Design review: a minibinder against a polyhydroxyalkanoate synthesis regulator

The starting design was a 76-residue, four-helix minibinder set against the C-terminal part of a polyhydroxyalkanoate synthesis regulator from an unclassified Candidatus Methanoperedenaceae organism. The target sequence may represent just one domain of that protein. Nothing was measured in the lab: every structure and outcome came from computational prediction.

Target sequence: MSEMSENLRKMGLFSIGVISLTKEKVEELSKEMIKRGEITQEEGRKFVQDILKEKERQVKDIEKQVNEKVNDFIKKSGVVTKKDIQALEKKIDELEKKLS

Starting design: SSRIDIAAKILRLLAPGLSPEEARQIVEEAVRAGSADEKSAEEIMERVKPKAGDLSPEIRRFLENLFMRYLRIAKQ

Backbone model:
């Protein structure tokens, strides 16, 4: 297995974990990897850009789901069950986490 | 604007006596005001109280909390 192949695999694992980090921490991580010589400055900039773009896409998807759920509640003339509220609460929890 | 729309819809679940335009205006006003999140939400709840719906106390409390949290998201 080539050294390049191993590095790509490690970056893939890092990307999975990095999605949960704040914007500020993602930028700090990129700067550290550049300082260590693990990636170039150009690669670091693209890494941050790609992660922030993916976080934005996930936020938009969850916001769409919240909007759909609230529209459903309005269609039912405001009839809302405890189970419905708990589902909406989970989506808002996810939004708060991804936006931090 | 999409976040303002969603917050306004949650507000109308709490206060169905509000028109869509009224709810959106209230939320837009709160977002424009900025950093007064907790106080803004309390003032909104008091302001819309005459237009409140027939919700159980438990469900009302949950929706009020969700509205306050989503309003904070919309201000970001």
């Amino acid at each position: 297995m080539s050294e390049m192949s191993e590095n790509l695999r490690k970056m893939g694992l890092f990307s999975i974990g990095v999605i949960s980090l704040t914007k500020e921490k993602v930028e700090e991580l990129s700067k550290e990897m550049i300082k260590r010589g693990e990636i170039t400055q150009e690669e670091g900039r693209k890494f941050v850009q790609d992660i922030l773009k993916e976080k934005e896409r996930q936020v938009k998807d969850i916001e769409k789901q919240v909007n759909e759920k609230v529209n459903d509640f309005i269609k039912k003339s405001g009839v809302v069950t405890k189970k419905d509220i708990q589902a909406l609460e989970k989506k808002i929890d996810e939004l708060e986490k991804k936006l931090s | 604007s999409s976040r303002i729309d969603i917050a306004a819809k949650i507000l109308r679940l709490l206060a169905p006596g509000l028109s869509p335009e009224e709810a959106r205006q209230i939320v837009e006003e709160a977002v424009r005001a900025g950093s007064a999140d907790e106080k803004s939400a309390e003032e909104i709840m008091e302001r819309v109280k005459p237009k409140a719906g027939d919700l159980s106390p438990e469900i009302r409390r949950f929706l009020e909390n969700l509205f306050m949290r989503y309003l904070r998201i919309a201000k970001q």

The binder met a mostly helical site with two of its helices. On helix 1, R3 formed a salt bridge with target E63, and K9 hydrogen bonded to target N67 and N71. Binder I6, K9, I10 and L13 together covered target N67, V70, F73 and I74.

On helix 4, binder I59, F62, L66, Y70 and I73 followed a hydrophobic stripe made of target I85, L88, I92, L95 and L99. Beside it, binder R69 paired with the target's acidic E89, D93 and E96, and R72 also reached E96. Each trial was made on, and compared with, the best design so far, called the baseline. All changes were to the binder.

Trial 1. I73K was computed to be strongly unfavorable. I73, on helix 4, had rested against target L95, E96 and L99, and with lysine the complex could not be modelled with confidence. Although E96 offered an opposite charge, placing an amine beside two leucines probably cost more than any pairing could return.

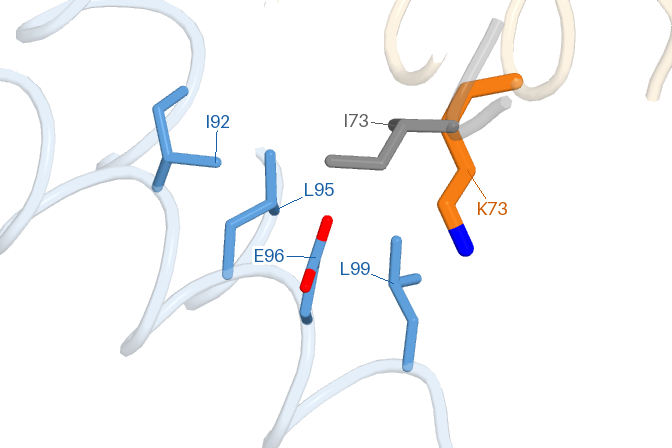
I73K beside target I92, L95, E96 and L99, with the old side chain in gray, the new one in orange and target residues in blue. Each close-up shows one of several predicted models, with close polar atoms joined by dashes; some don't hold up in repeat predictions, and the text doesn't count them.

Trial 2. L13F lowered predicted affinity. The helix 1 leucine had lain against target F73 and I74, whereas the variant had no reliable binding position. Phenylalanine is also hydrophobic, so the likely difficulty was fitting its larger, rigid ring into that patch.

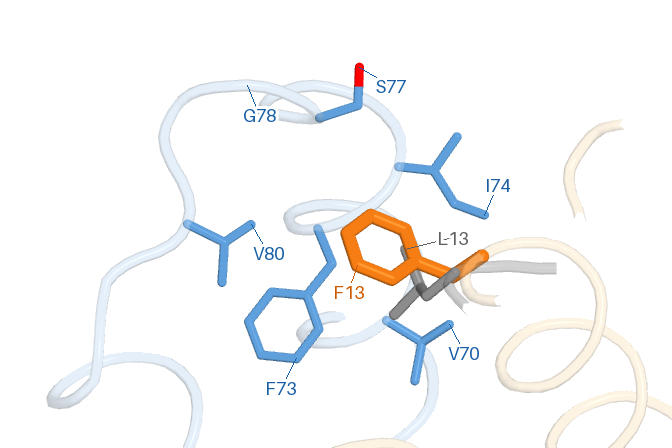
L13F with target V70, F73, I74 and V80.

Trial 3. I6L left predicted affinity about the same. On helix 1, isoleucine had touched target N67, and leucine reached V66 and V70 as well. Binder Y70 gained a hydrogen bond to target E63, while binder L13 lost contact with target I74. The gains and the loss may have offset each other, and the starting design remained the baseline.

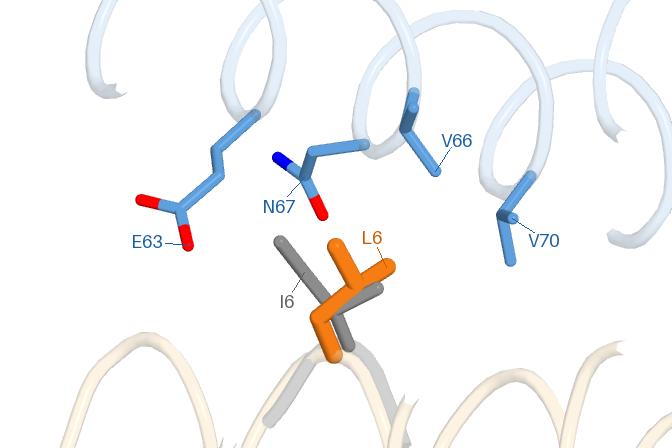
I6L with target E63, V66, N67 and V70.

Trial 4. I59K+R72T, both on helix 4, gave a poorer predicted binder. K59 kept the isoleucine's contact with target I85 and added a hydrogen bond to the backbone of target V80. T72 lost the arginine's salt bridge to target E96 and found no steady partner. Either the missing bridge or the new charge beside I85 could have been responsible.

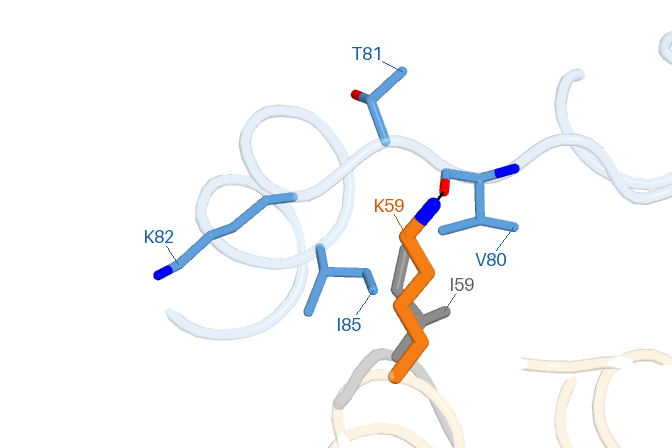
I59K near target V80, T81, K82 and I85.

Trial 5. With L66I+R69E, predicted affinity decreased sharply. In the middle of helix 4, L66 had fitted against target L88, E89 and I92, while R69 had bridged to target E89, D93 and E96. No dependable complex emerged for the variant. A glutamate facing three acids plausibly turned attraction into repulsion, though isoleucine's branch near the backbone may also have spoiled the fit.

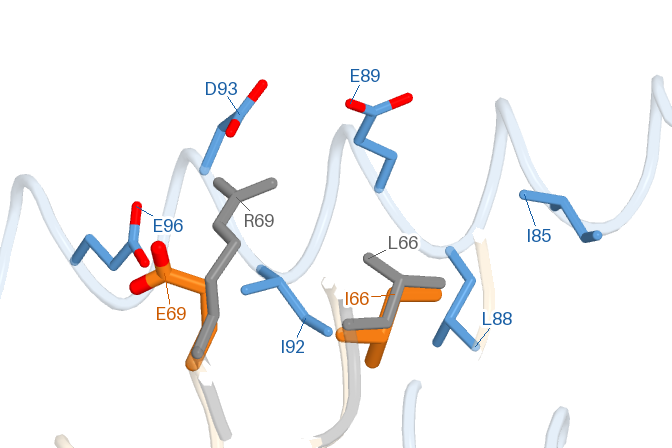
L66I+R69E laid onto the earlier design's pose, with target L88, E89, I92, D93 and E96.

Trial 6. S2E+R12M was expected to help, and became the baseline. Neither helix 1 position held a steady contact with the target before or after, so the contacts did not explain the gain. The pair made the binder more negative and may have stabilized the helix, whose N-terminal end generally suits glutamate, but neither change was tested alone.

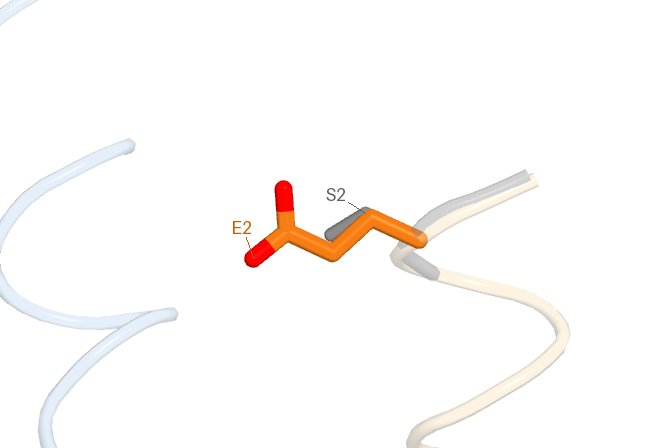
S2E, with no target residue close enough to be drawn.

Trial 7. K9E made predicted affinity much lower. From helix 1, the lysine had hydrogen bonded to target N67 and N71 while lying along V70, N71 and I74. With glutamate, the model could not settle on a binding arrangement. The shorter, acidic side chain presumably could neither donate those bonds nor cover the hydrophobic residues as well.

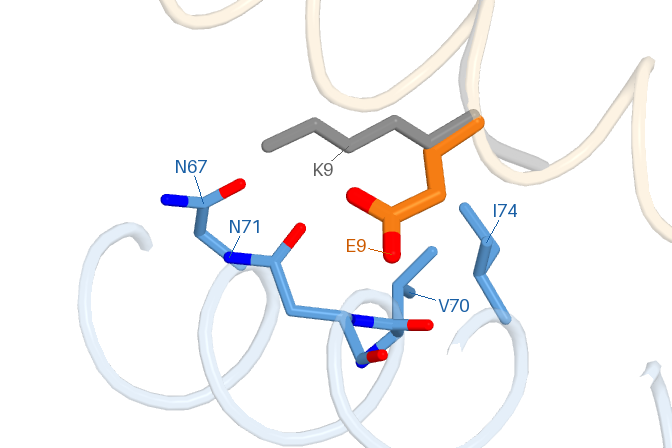
K9E laid onto the earlier design's pose, with target N67, V70, N71 and I74.

Trial 8. I59A+R69H was expected to hurt badly. I59 had only grazed target V80, K82 and I85 in this baseline, whereas R69 had held three salt bridges and leaned on target I92. The variant's placement was uncertain. Histidine is shorter than arginine and mostly uncharged, so losing the bridges seemed the likelier cause, although the alanine's share could not be separated.

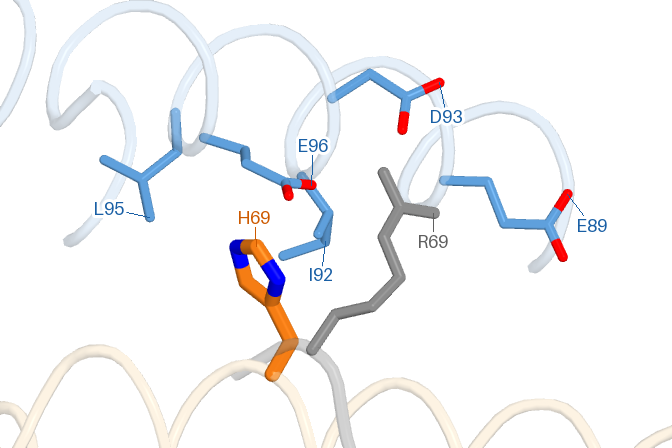
R69H with target E89, I92, D93 and E96.

Trial 9. K9Y produced a far poorer predicted binder. The lysine's bonds to target N67 and N71 were again at stake, and no trustworthy pose was found. Tyrosine can donate a hydrogen bond and offers a nonpolar surface, but it is bulky and stiff. Together with K9E, this suggested that the position needed a long, flexible chain ending in a donor.

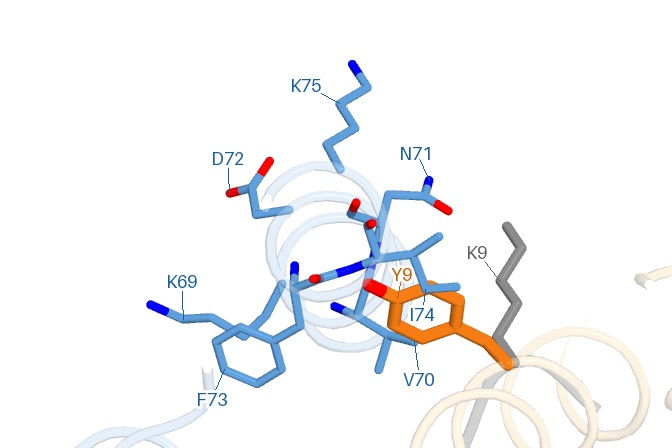
K9Y laid onto the earlier design's pose, with target V70, N71, F73 and I74.

Trial 10. F62M increased predicted affinity and was carried forward. On helix 4, phenylalanine had contacted target I85; methionine kept that contact and added target K82, which binder I59 now also lay against. A flexible hydrophobic chain probably adapted better than a ring to the isoleucine and the lysine's aliphatic stem.

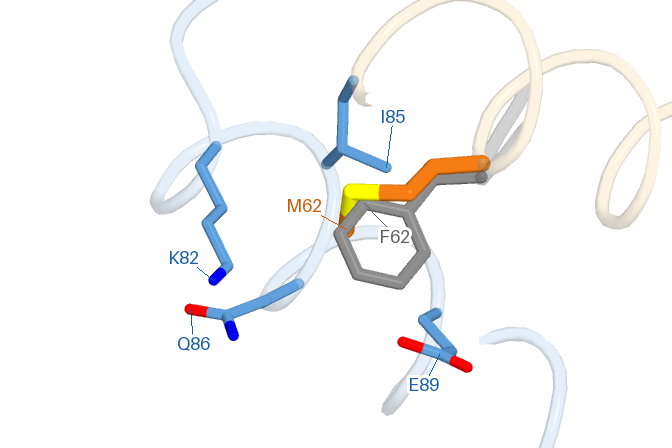
F62M with target K82, I85, Q86 and E89.

Trial 11. E28A+K51Y was computed to be roughly neutral and was not kept. The positions lay on helices 2 and 3, and neither had a lasting target contact in either form. Removing these two charges away from the interface apparently mattered little.

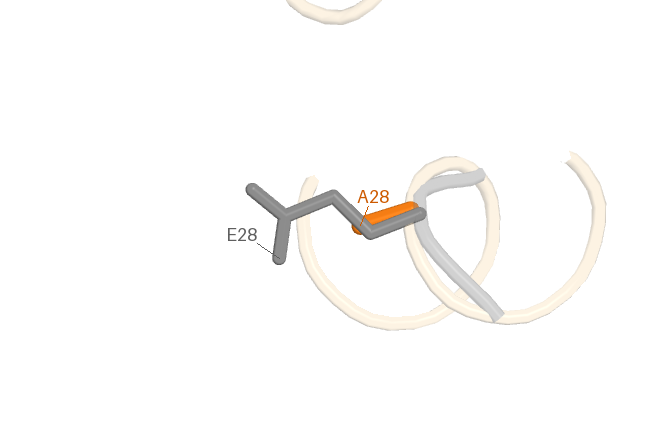
E28A, with no target residue near enough to appear.

Trial 12. A33E+K49R made no appreciable difference to predicted affinity, so the baseline stood. It added an acid on helix 2 and exchanged one basic residue for another on helix 3. Neither the old nor the new side chains engaged the target steadily.

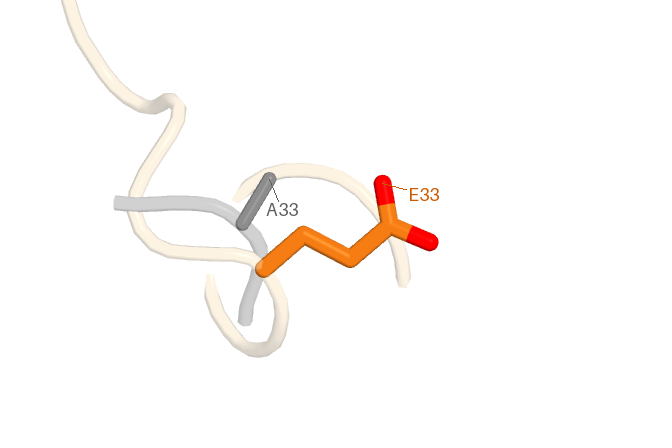
A33E, with no target residue within drawing distance.

Trial 13. After Q25R+K39E, predicted affinity was essentially unchanged, and the pair was set aside. These positions, also on helices 2 and 3, had no regular target partner before or after. As in the previous two trials, this part of the binder seemed to tolerate altered charges.

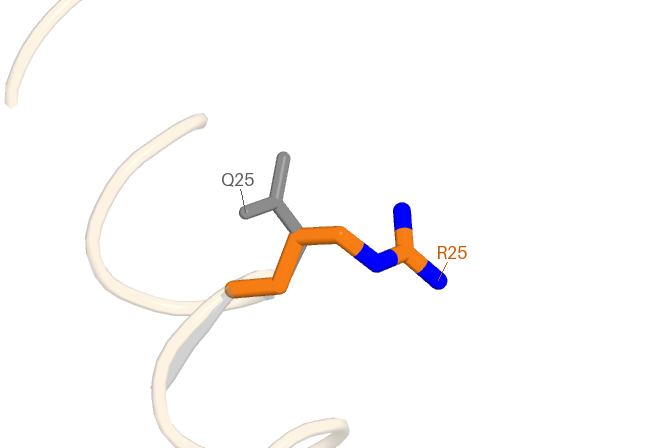
Q25R, with no target residue close enough to be shown.

Trial 14. I6L+K75M gave a better predicted binder and became the baseline. Position 6 moved from target E63 and N67 to V66 and N67, while position 75, late in helix 4, had no steady contact either way. Binder Y70 gained a hydrogen bond to target E63, and binder E2 no longer sat close to that like charge. Binder L13 picked up target V70 as binder K9 and I10 lost their hold on it. Relief of the repulsion may have helped, but I6L alone had been neutral on an earlier baseline and K75M was never isolated, so neither could take the credit.

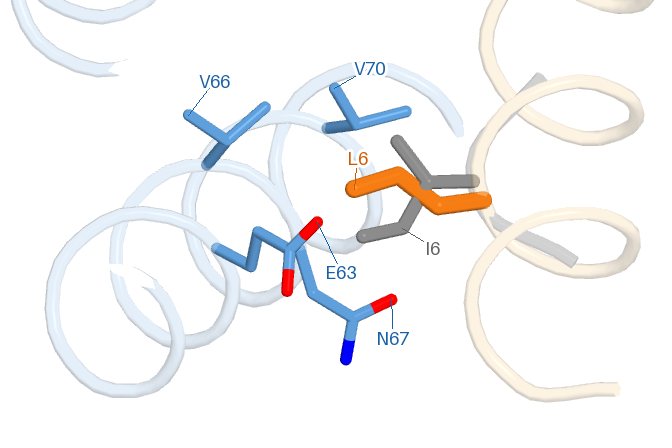
I6L beside target E63, V66, N67 and V70.

Trial 15. I10L was computed to have little effect and was not retained. Both side chains only brushed target V70 from helix 1. With so slight a contact, moving the branch point probably had little to improve or disturb.

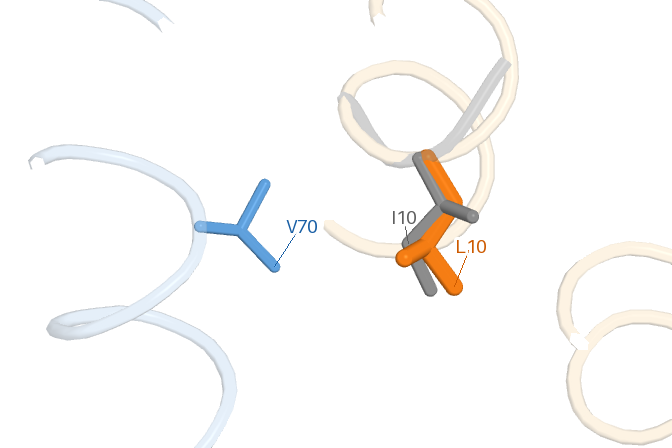
I10L with target V70.

Trial 16. L6Y+L13K decreased predicted affinity greatly. Y6 gave up the leucine's contact with target V66, lay against N67, V70 and N71, and hydrogen bonded to N71. K13 traded target V70 for I74 and V80, kept F73, and bonded to the backbone of target K76. Meanwhile binder K9 lost its bond to target N67, and binder Y70 switched its bond from target E63 to N67. The new contacts did not compensate, perhaps because the ring disturbed K9 or the added lysine brought charge into a hydrophobic patch.

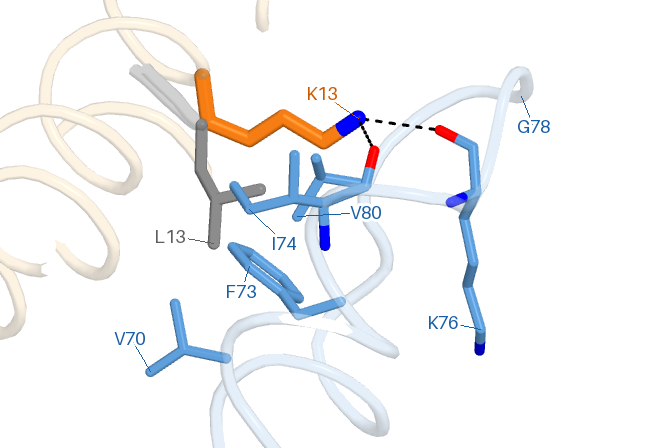
L13K with target V70, F73, I74, K76 and V80.

Trial 17. R3S was computed to be highly unfavorable. Arginine had both lain against target E63 and formed a salt bridge with it, while serine managed only a hydrogen bond. Binder E2 and L6 came against E63, and binder Y70 lost its bond there. Binder K9 regained target V70, but binder L13 lost it, and binder L66 lost target I92. The salt bridge therefore seemed to help position both helices.

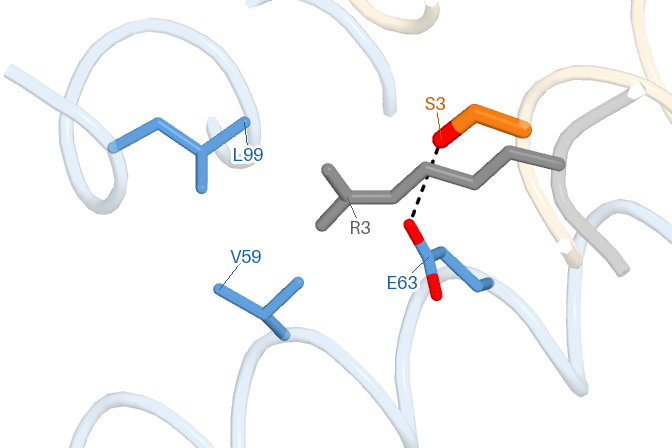
R3S with target V59, E63 and L99.

Trial 18. M62L+Q76I left predicted affinity comparable and was not adopted. L62 kept target I85 but lost K82. At the binder's C-terminus, I76 settled against target L99, which glutamine had scarcely reached. A loss at one end of the hydrophobic stripe may have balanced a gain at the other, or both may have been minor.

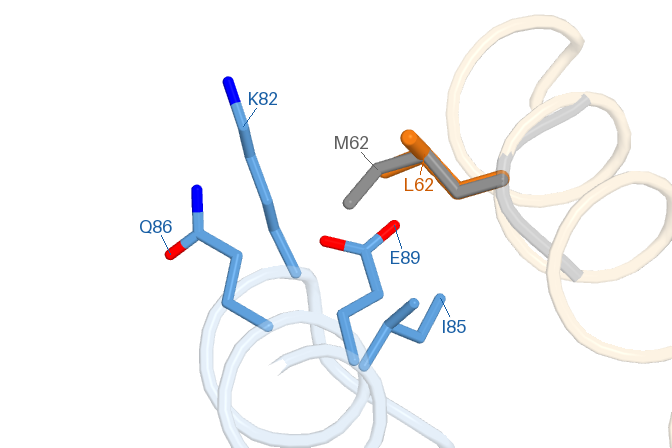
M62L with target K82, I85, Q86 and E89.

Trial 19. R3W+L66I was expected to hurt severely. R3 had supplied the salt bridge to target E63, and L66 had sat against target L88, E89 and I92; the variant could not be placed reliably. Tryptophan lacks arginine's charge, so the result agreed with R3S. L66I had now appeared in two very unfavorable pairs, but each also removed an arginine, leaving its own cost unknown.

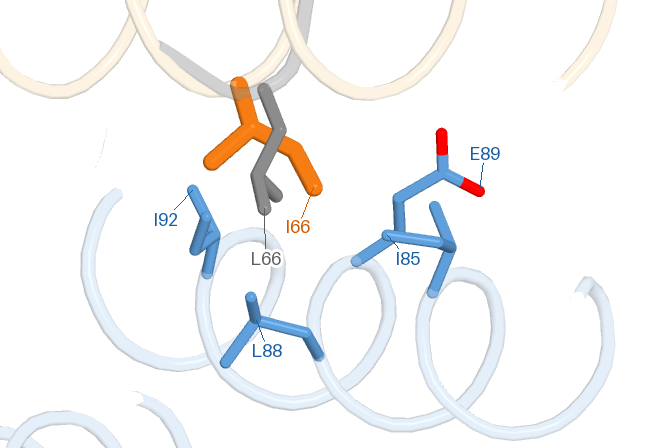
L66I with target I85, L88, E89 and I92.

The best design was the baseline from trial 14, carrying S2E+I6L+R12M+F62M+K75M. It was a much better predicted binder than the start, with a confidently modelled interface.

Final design: SERIDLAAKILMLLAPGLSPEEARQIVEEAVRAGSADEKSAEEIMERVKPKAGDLSPEIRRMLENLFMRYLRIAMQ

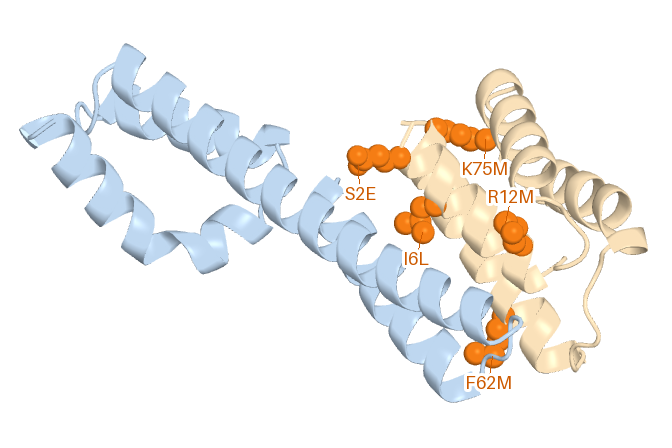
The whole final complex, with the target in pale blue, the binder in pale orange and side chains that differ from the start as orange spheres.

On helix 1, the predictions favored arginine at position 3 against target E63, lysine at 9 against target N67 and N71, and leucine at 13 against target V70 and F73. Position 6 accepted leucine or isoleucine, as did position 10. Avoiding serine at 3, an acid or a ring at 9, and a ring at 13 was supported by single changes.

On helix 4, they favored hydrophobic side chains along the target's stripe: I59, M62 and L63 at target I85, L66 at target L88 and I92, and Y70 and I73 at target L95, with I73 reaching L99. Methionine did better than phenylalanine at 62, and lysine at 73 was one to avoid. Polar contacts flanked this stripe in the final model, with binder E58 paired to target K82, Y70 to target E63, and R69 to target D93 and E96. Keeping R69 and L66 was favored, though only on evidence from paired changes. Overall, the predictions favored well-fitted, mostly aliphatic side chains on the target's hydrophobic patches and long basic ones reaching its acids and asparagines, with freedom at the positions tried on helices 2 and 3.